The binder covered a mostly β-stranded surface of a DUF2188 domain-containing protein from Thermococci, bordered by a loop and parts of helices. Aromatic and aliphatic side chains lay there among lysines, arginines and glutamates.

Target sequence: MFMAEFKLRFGDRKWYVRRIIEAESLEEAEEKARRYAELMNKGEVTWELSYVIESKRPLIVGDDELKKLA

Starting antibody Fv: VH: QVQLVQSGAEVKKPGASVKVSCKAFGYTFTKDIIHWVRQAPGQGLEWVGWIVPGSGKTNYAQKFQGRVTMTRDTSISTAYMELSRLRSDDTAVYYCAREEVWLMAFDIWGQGTMVTVSS VL: DIQMTQSPSSVSASVGDRVTIACRASESISKDLNWYQQRPGKAPQLLIYAASTLHSGVPSRFSGSGSGTDFTLTINSLQPEDFATYYCQQKFILTYTFGGGTKLEIK

The two are predicted to dock like this:
Amino acid sequence: MFMAEFKLRFGDRKWYVRRIIEAESLEEAEEKARRYAELMNKGEVTWELSYVIESKRPLIVGDDELKKLA
Amino acid sequence: QVQLVQSGAEVKKPGASVKVSCKAFGYTFTKDIIHWVRQAPGQGLEWVGWIVPGSGKTNYAQKFQGRVTMTRDTSISTAYMELSRLRSDDTAVYYCAREEVWLMAFDIWGQGTMVTVSS
Amino acid sequence: DIQMTQSPSSVSASVGDRVTIACRASESISKDLNWYQQRPGKAPQLLIYAASTLHSGVPSRFSGSGSGTDFTLTINSLQPEDFATYYCQQKFILTYTFGGGTKLEIK
Repeated sequence: MFMAEFKLRFGDRKWYVRRIIEAESLEEAEEKARRYAELMNKGEVTWELSYVIESKRPLIVGDDELKKLA
Repeated sequence: QVQLVQSGAEVKKPGASVKVSCKAFGYTFTKDIIHWVRQAPGQGLEWVGWIVPGSGKTNYAQKFQGRVTMTRDTSISTAYMELSRLRSDDTAVYYCAREEVWLMAFDIWGQGTMVTVSS
Repeated sequence: DIQMTQSPSSVSASVGDRVTIACRASESISKDLNWYQQRPGKAPQLLIYAASTLHSGVPSRFSGSGSGTDFTLTINSLQPEDFATYYCQQKFILTYTFGGGTKLEIK
């Protein structure tokens, strides 16, 4: 399991979001994250991929704040 | 148990480069982020940048863009920070720190490496 | 870039006192604020993350509060080991900025 963090921007407002990625490798997870950002960038909010990291487990902090990428 | 151990003190002349190492023990090196933070004598903490050890992805503070390079060797669980074109105002203690990604905070710090830049 | 303003820069207090330290962000950072303690000659240590959550092993006399731009660290009933420098730190948009620090000295 992997986690991707994205920078989001709408006008002067900036924030970040995290998404869980199911993948067999870091390379696959990074590709999925890049494609996700490209898709989301067609909307009004700018999405920029910051990093992808192998997730230890989402048990520690705010698991319900995370969304899986299909 | 969980700790970061840094390389020893360095004395450099202006214009030189320095490379500081940070070896991780007791946790999976690729599952958290390594930050570098410096502290000039009698001054506060200044963030230099981060590296994601799993991917090698980096992000540097604007002040250090073009002068700092962060790398790692995952086979020995070691992160590196190299600072080039040193100036006297680069004299500082350089810390590595682990960001525990779920805390979003630096929960483990290295002991620090003193880098002295003098003519 | 987000500026972090920490006040006061120093404070003198006695064992048993209550001390409050302030940190202000130049723009909203939600609850993405951490507090660190640094004793003389030592590396910093994490006290509080997510504005108000105590790190494991931190005494309950420490507390953090705030959201948005205004944050506080409170130390109830100061102990001798609490005389140190305290730093706030923001994590927002993947940039990291420390406040200037607050040195807590024995009166």

Binder residues carry H: or L: for the heavy or light chain, target residues have no prefix, and numbering is sequential along each chain. Every structure, gain, loss and neutral result described here was estimated by computation, not measured.

The first step combined H:K31->N in CDR-H1 with H:E100->D in CDR-H3, and the modelled interaction got weaker. H:K31 had rested against E54 and K56, while H:E100 had formed a salt bridge with K56. Shorter side chains may have struggled to reach these partners, but the variant could not be placed reliably enough to tell.

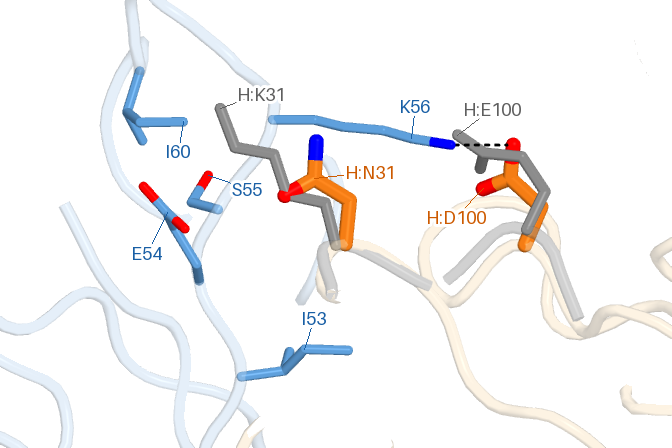
H:K31->N and H:E100->D near E54 and K56, with old side chains gray, new ones orange and target residues blue. Each close-up shows one of several predicted models, with close polar atoms joined by dashes; the description keeps to bonds found in a majority of the models.

Applied to the starting design, H:S55->G in CDR-H2 and H:L103->G in CDR-H3 were predicted to destabilize the complex. The serine had only grazed L26, E30 and V52, and the leucine had no consistent partner. Two glycines may have loosened the loops, although the resulting binding geometry was uncertain.

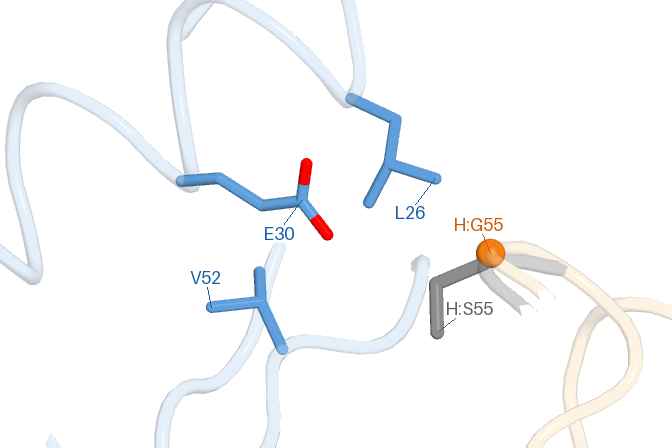
H:S55->G near L26, E30 and V52, with the variant overlaid on the earlier pose.

With H:S55->R and the CDR-L3 mutation L:I93->Y, the Fv was less likely to bind, by the model. L:I93 had lain against K7, K14 and W15. No dependable arrangement emerged for the new side chains, so neither could be singled out, and the start remained the running best.

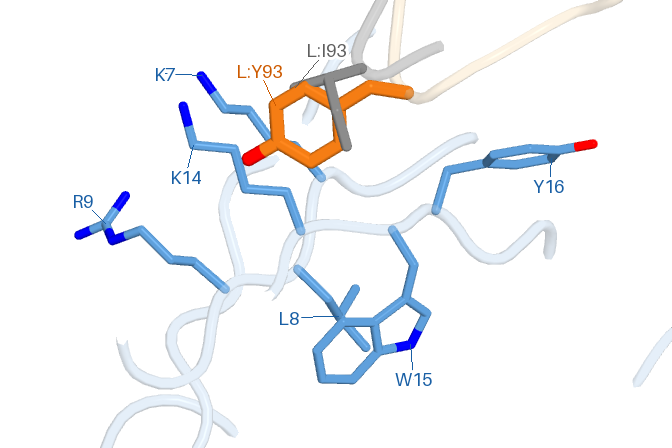
L:I93->Y beside K7, K14 and W15.

On its own, L:I93->W was predicted to stabilize the complex. Tryptophan kept K7 and K14, gave up W15 and reached L8 and R9. Its broad ring plausibly suited the long hydrocarbon stems and positive charges of lysine and arginine. In CDR-H2, H:K57 also gained a hydrogen bond to the S50 backbone. This variant became the running best.

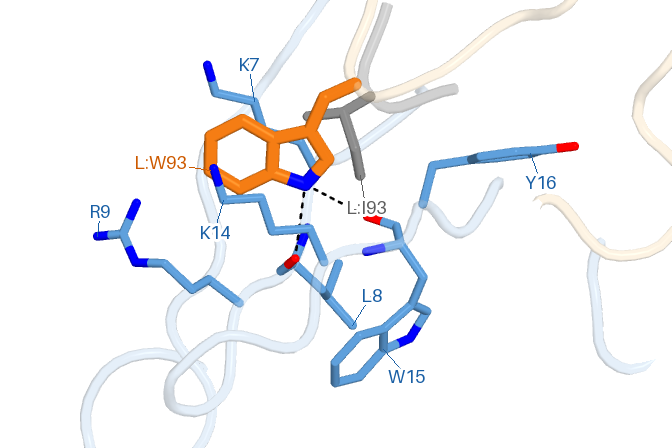
L:I93->W among K7, L8, R9 and K14.

Next came H:K57->S and, in CDR-H3, H:M104->W, which made the modelled interaction much weaker. Serine lost the bond to S50. Tryptophan retained methionine's contacts with Y16 and R18 and added a hydrogen bond to E5, but L:D32 no longer packed against Y16. The new bond apparently could not repay the losses, and the pair was dropped.

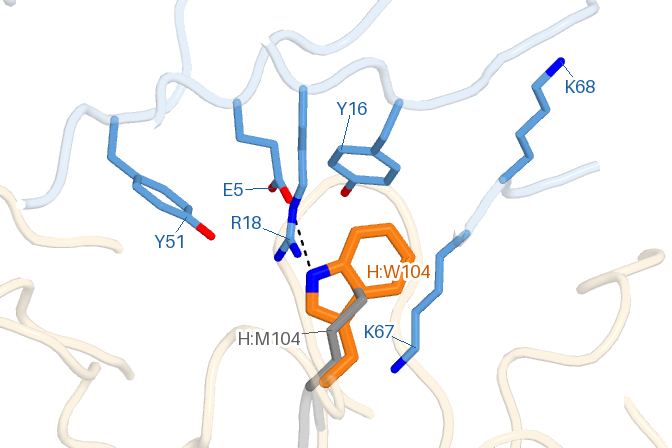
H:M104->W beside E5, Y16 and R18.

The CDR-H1 mutation H:T30->K left predicted stability essentially unchanged. Both side chains merely brushed I53 and E54, suggesting a peripheral position where a positive charge added little. H:D32 gained some packing against K56, but the running best stayed the same.

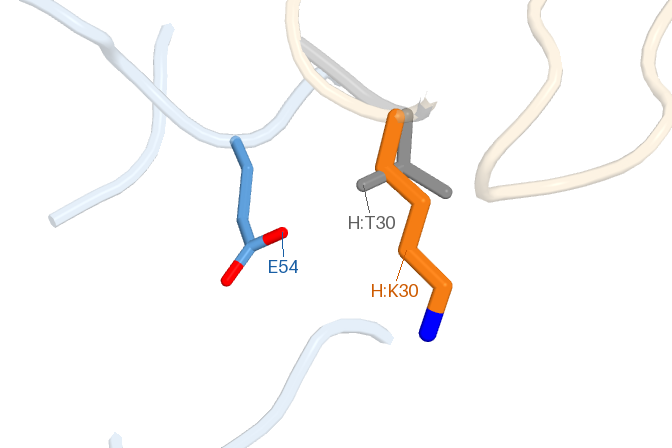
H:T30->K near E54.

Pairing H:K31->D with L:W93->L made binding far less likely, by the model, and left the docking uncertain. Aspartate put a negative charge where lysine had touched the acidic E54, while leucine removed the ring spanning K7, L8, R9 and K14. Either change could have been costly.

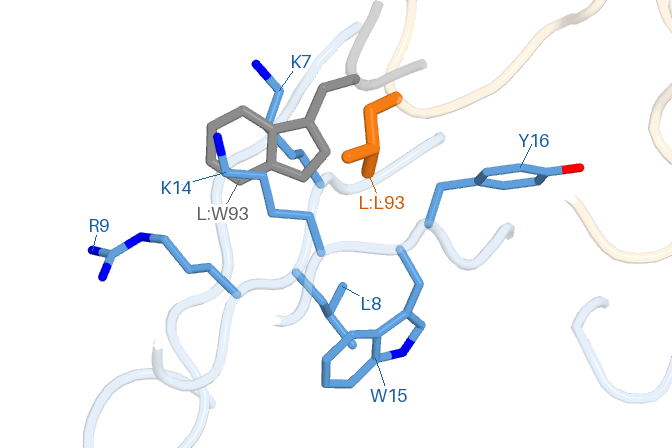
L:W93->L among K7, L8, R9 and K14.

The following step joined H:S55->M to L:L94->A in CDR-L3, and the modelled interaction got stronger. Where serine had hardly reached the target, methionine settled against L26, E30, Y51 and V52, so a flexible nonpolar chain seemed to fit this meeting of helix and strand. Alanine kept K7 but released S50, and H:K57 added a hydrogen bond to the L49 backbone. The two mutations' contributions were not separated, and both entered the running best.

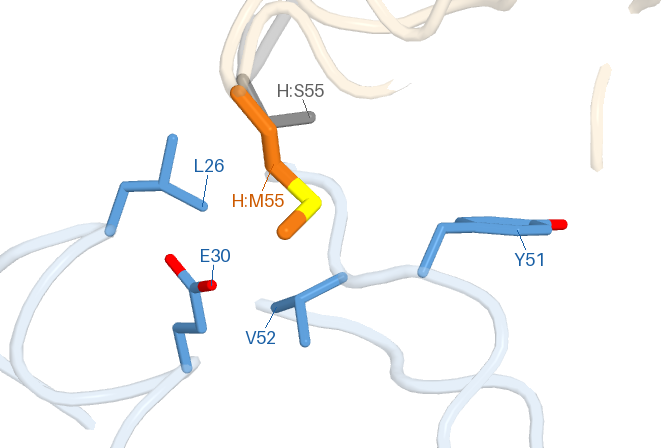
H:S55->M beside L26, E30, Y51 and V52.

Within CDR-L3, L:K91->G and L:A94->F were predicted to destabilize the complex greatly. Glycine erased a salt bridge to E5, which may have mattered more than relieving lysine's proximity to the positive R18. Phenylalanine, despite its bulk, still touched only K7. Elsewhere L:E27 gained a salt bridge to K14, and H:V52 lost contact with I53.

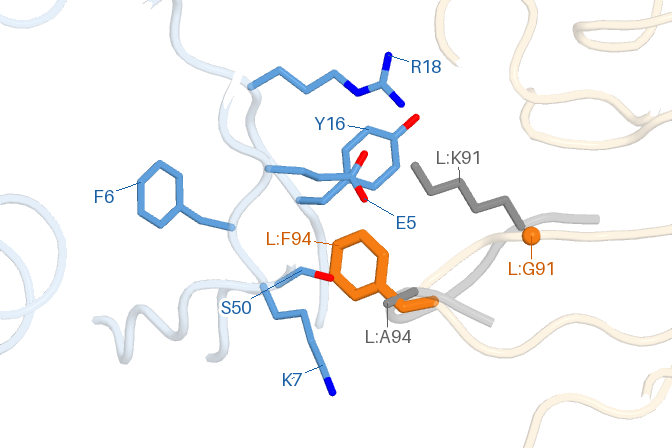
L:A94->F and L:K91->G near E5, K7 and R18.

After H:K31->S and the CDR-H3 mutation H:W102->E, the Fv was less likely to bind than the running best, by the model. Tryptophan had covered M3, I20, S55, R57 and L66, whereas glutamate touched R57 and L59 and formed a salt bridge with R57. Serine loosened the contact with E54, and H:V52 again parted from I53. A charge pair seemed a poor exchange for so much packing.

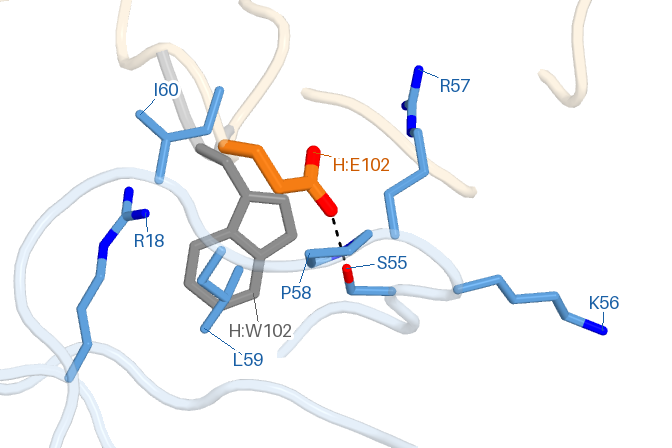
H:W102->E beside S55, R57 and L59.

The single framework mutation L:Y49->V weakened the modelled interaction sharply. Neither residue contacted the target consistently, yet the salt bridges from H:D32 and H:E100 to K56 disappeared. The tyrosine may have supported the neighboring loops, since direct contacts did not explain the result.

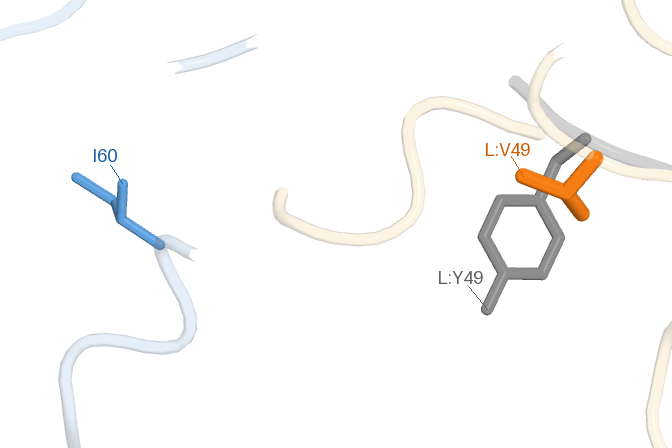
L:Y49->V with the target's I60.

Together, H:I33->M in CDR-H1 and L:D32->I in CDR-L1 made no appreciable difference to predicted binding. Methionine took over the packing against Y51. The new isoleucine gave up aspartate's hydrogen bond to Y16 and only skimmed that residue, so the bond was perhaps dispensable, or its loss was offset. Neither mutation was kept.

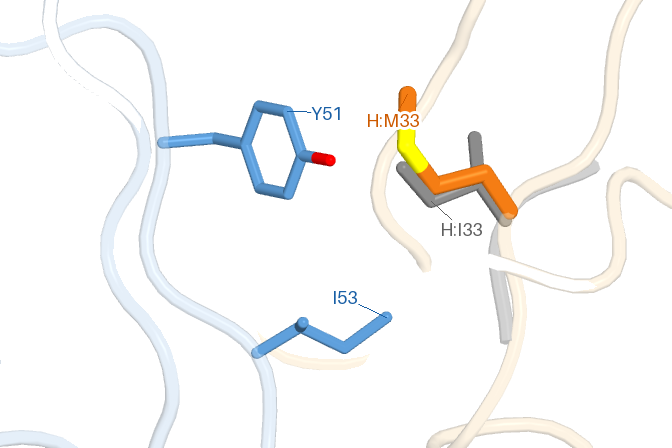
H:I33->M beside Y51 and I53.

H:T30->V with H:M55->D was predicted to destabilize the complex severely, and no trustworthy placement was obtained. H:T30 had been marginal to the interface, which made the aspartate the likelier cause. It would have sacrificed methionine's nonpolar contacts and brought a negative charge toward E30.

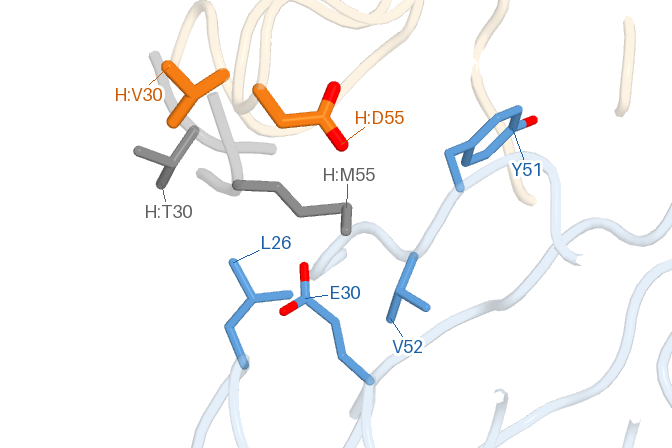
H:M55->D and H:T30->V, shown with L26, E30, Y51 and V52.

When H:W102->Y was combined with L:W93->E, binding became much less likely, by the model. Tyrosine hydrogen-bonded to S55 and lay against K56 and R57 but abandoned the hydrophobic M3, I20 and L66. Glutamate formed a salt bridge with K14 while losing L8 and R9. At both sites, new polar interactions came at the expense of a large ring's coverage.

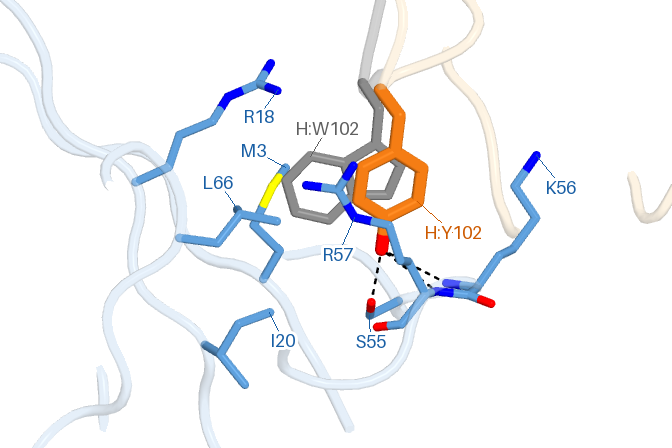
H:W102->Y among M3, I20, S55, R57 and L66.

The adjacent CDR-H1 mutations H:D32->N and H:I33->L strengthened the modelled interaction and joined the running best. Leucine preserved the contact with Y51, while asparagine only grazed I53. Both salt bridges to K56, from H:D32 and H:E100, were lost. The contacts did not account for the gain, but they suggested that losing these bridges had not been the whole problem with L:Y49->V.

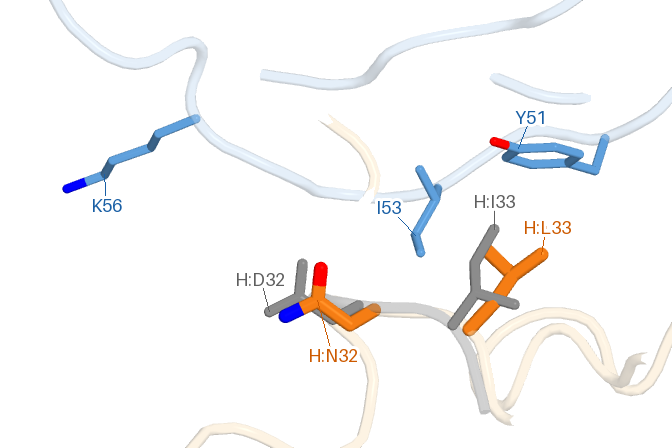
H:I33->L and H:D32->N near Y51, I53 and K56.

Adding H:N32->F and, in CDR-H3, H:V101->N was predicted to destabilize the complex. Phenylalanine made no more than the same glancing contact with I53. Asparagine kept valine's backbone hydrogen bond to R18 but traded M3 for I53. L:W93 gained hydrogen bonds to the L8 and W15 backbones and L:K91 reached Y16, while packing was lost between H:W102 and K56 and between L:W93 and L8. These mixed changes offered no clear cause, and the pair was discarded.

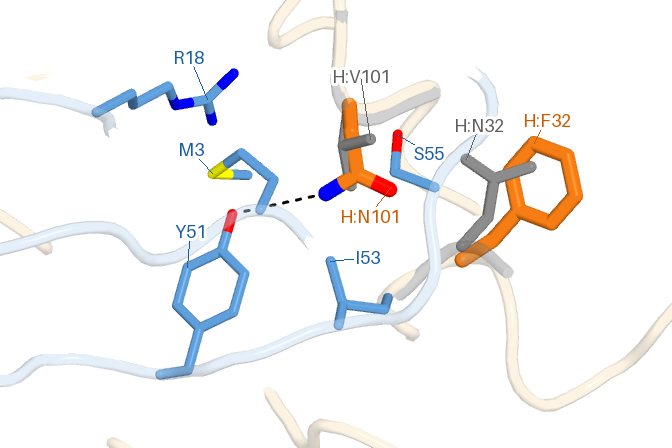
H:V101->N and H:N32->F near M3, R18 and I53.

The highest-ranked variant in the series carried H:D32->N, H:I33->L, H:S55->M, L:I93->W and L:L94->A. By the model, it was far more likely to bind than the start, and its interface was predicted with confidence.

Final sequence: VH: QVQLVQSGAEVKKPGASVKVSCKAFGYTFTKNLIHWVRQAPGQGLEWVGWIVPGMGKTNYAQKFQGRVTMTRDTSISTAYMELSRLRSDDTAVYYCAREEVWLMAFDIWGQGTMVTVSS VL: DIQMTQSPSSVSASVGDRVTIACRASESISKDLNWYQQRPGKAPQLLIYAASTLHSGVPSRFSGSGSGTDFTLTINSLQPEDFATYYCQQKFWATYTFGGGTKLEIK

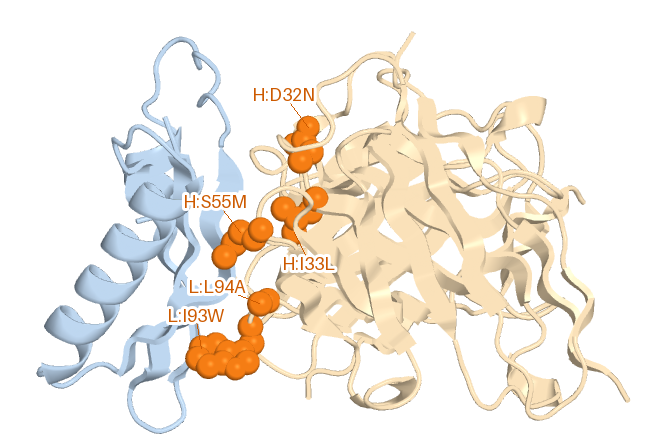
The whole final complex, with the target pale blue, the binder pale orange and side chains that differ from the start as orange spheres.

Overall, the predictions favored broad packing on this charged surface. They preferred tryptophan at H:102, against M3, L66 and the loop from S55 to P58, and tryptophan at L:93, across K7, L8, R9 and K14. The best variants placed methionine at H:55 between helix and strand, accompanied by a small residue at L:94. They surrounded Y51 with H:W50, H:V52 and a nonpolar side chain at H:33, and laid H:M104 against Y16 and R18.

The favored polar contacts were L:K91 with E5, H:K57 with the L49 and S50 backbone, and the H:V101 backbone with R18, whereas salt bridges to K56 appeared optional. Although most of the evidence came from paired mutations, the predictions argued against acidic residues at H:31, H:55, H:102 and L:93, against new glycines in the binding loops, and against shrinking the framework residue L:Y49.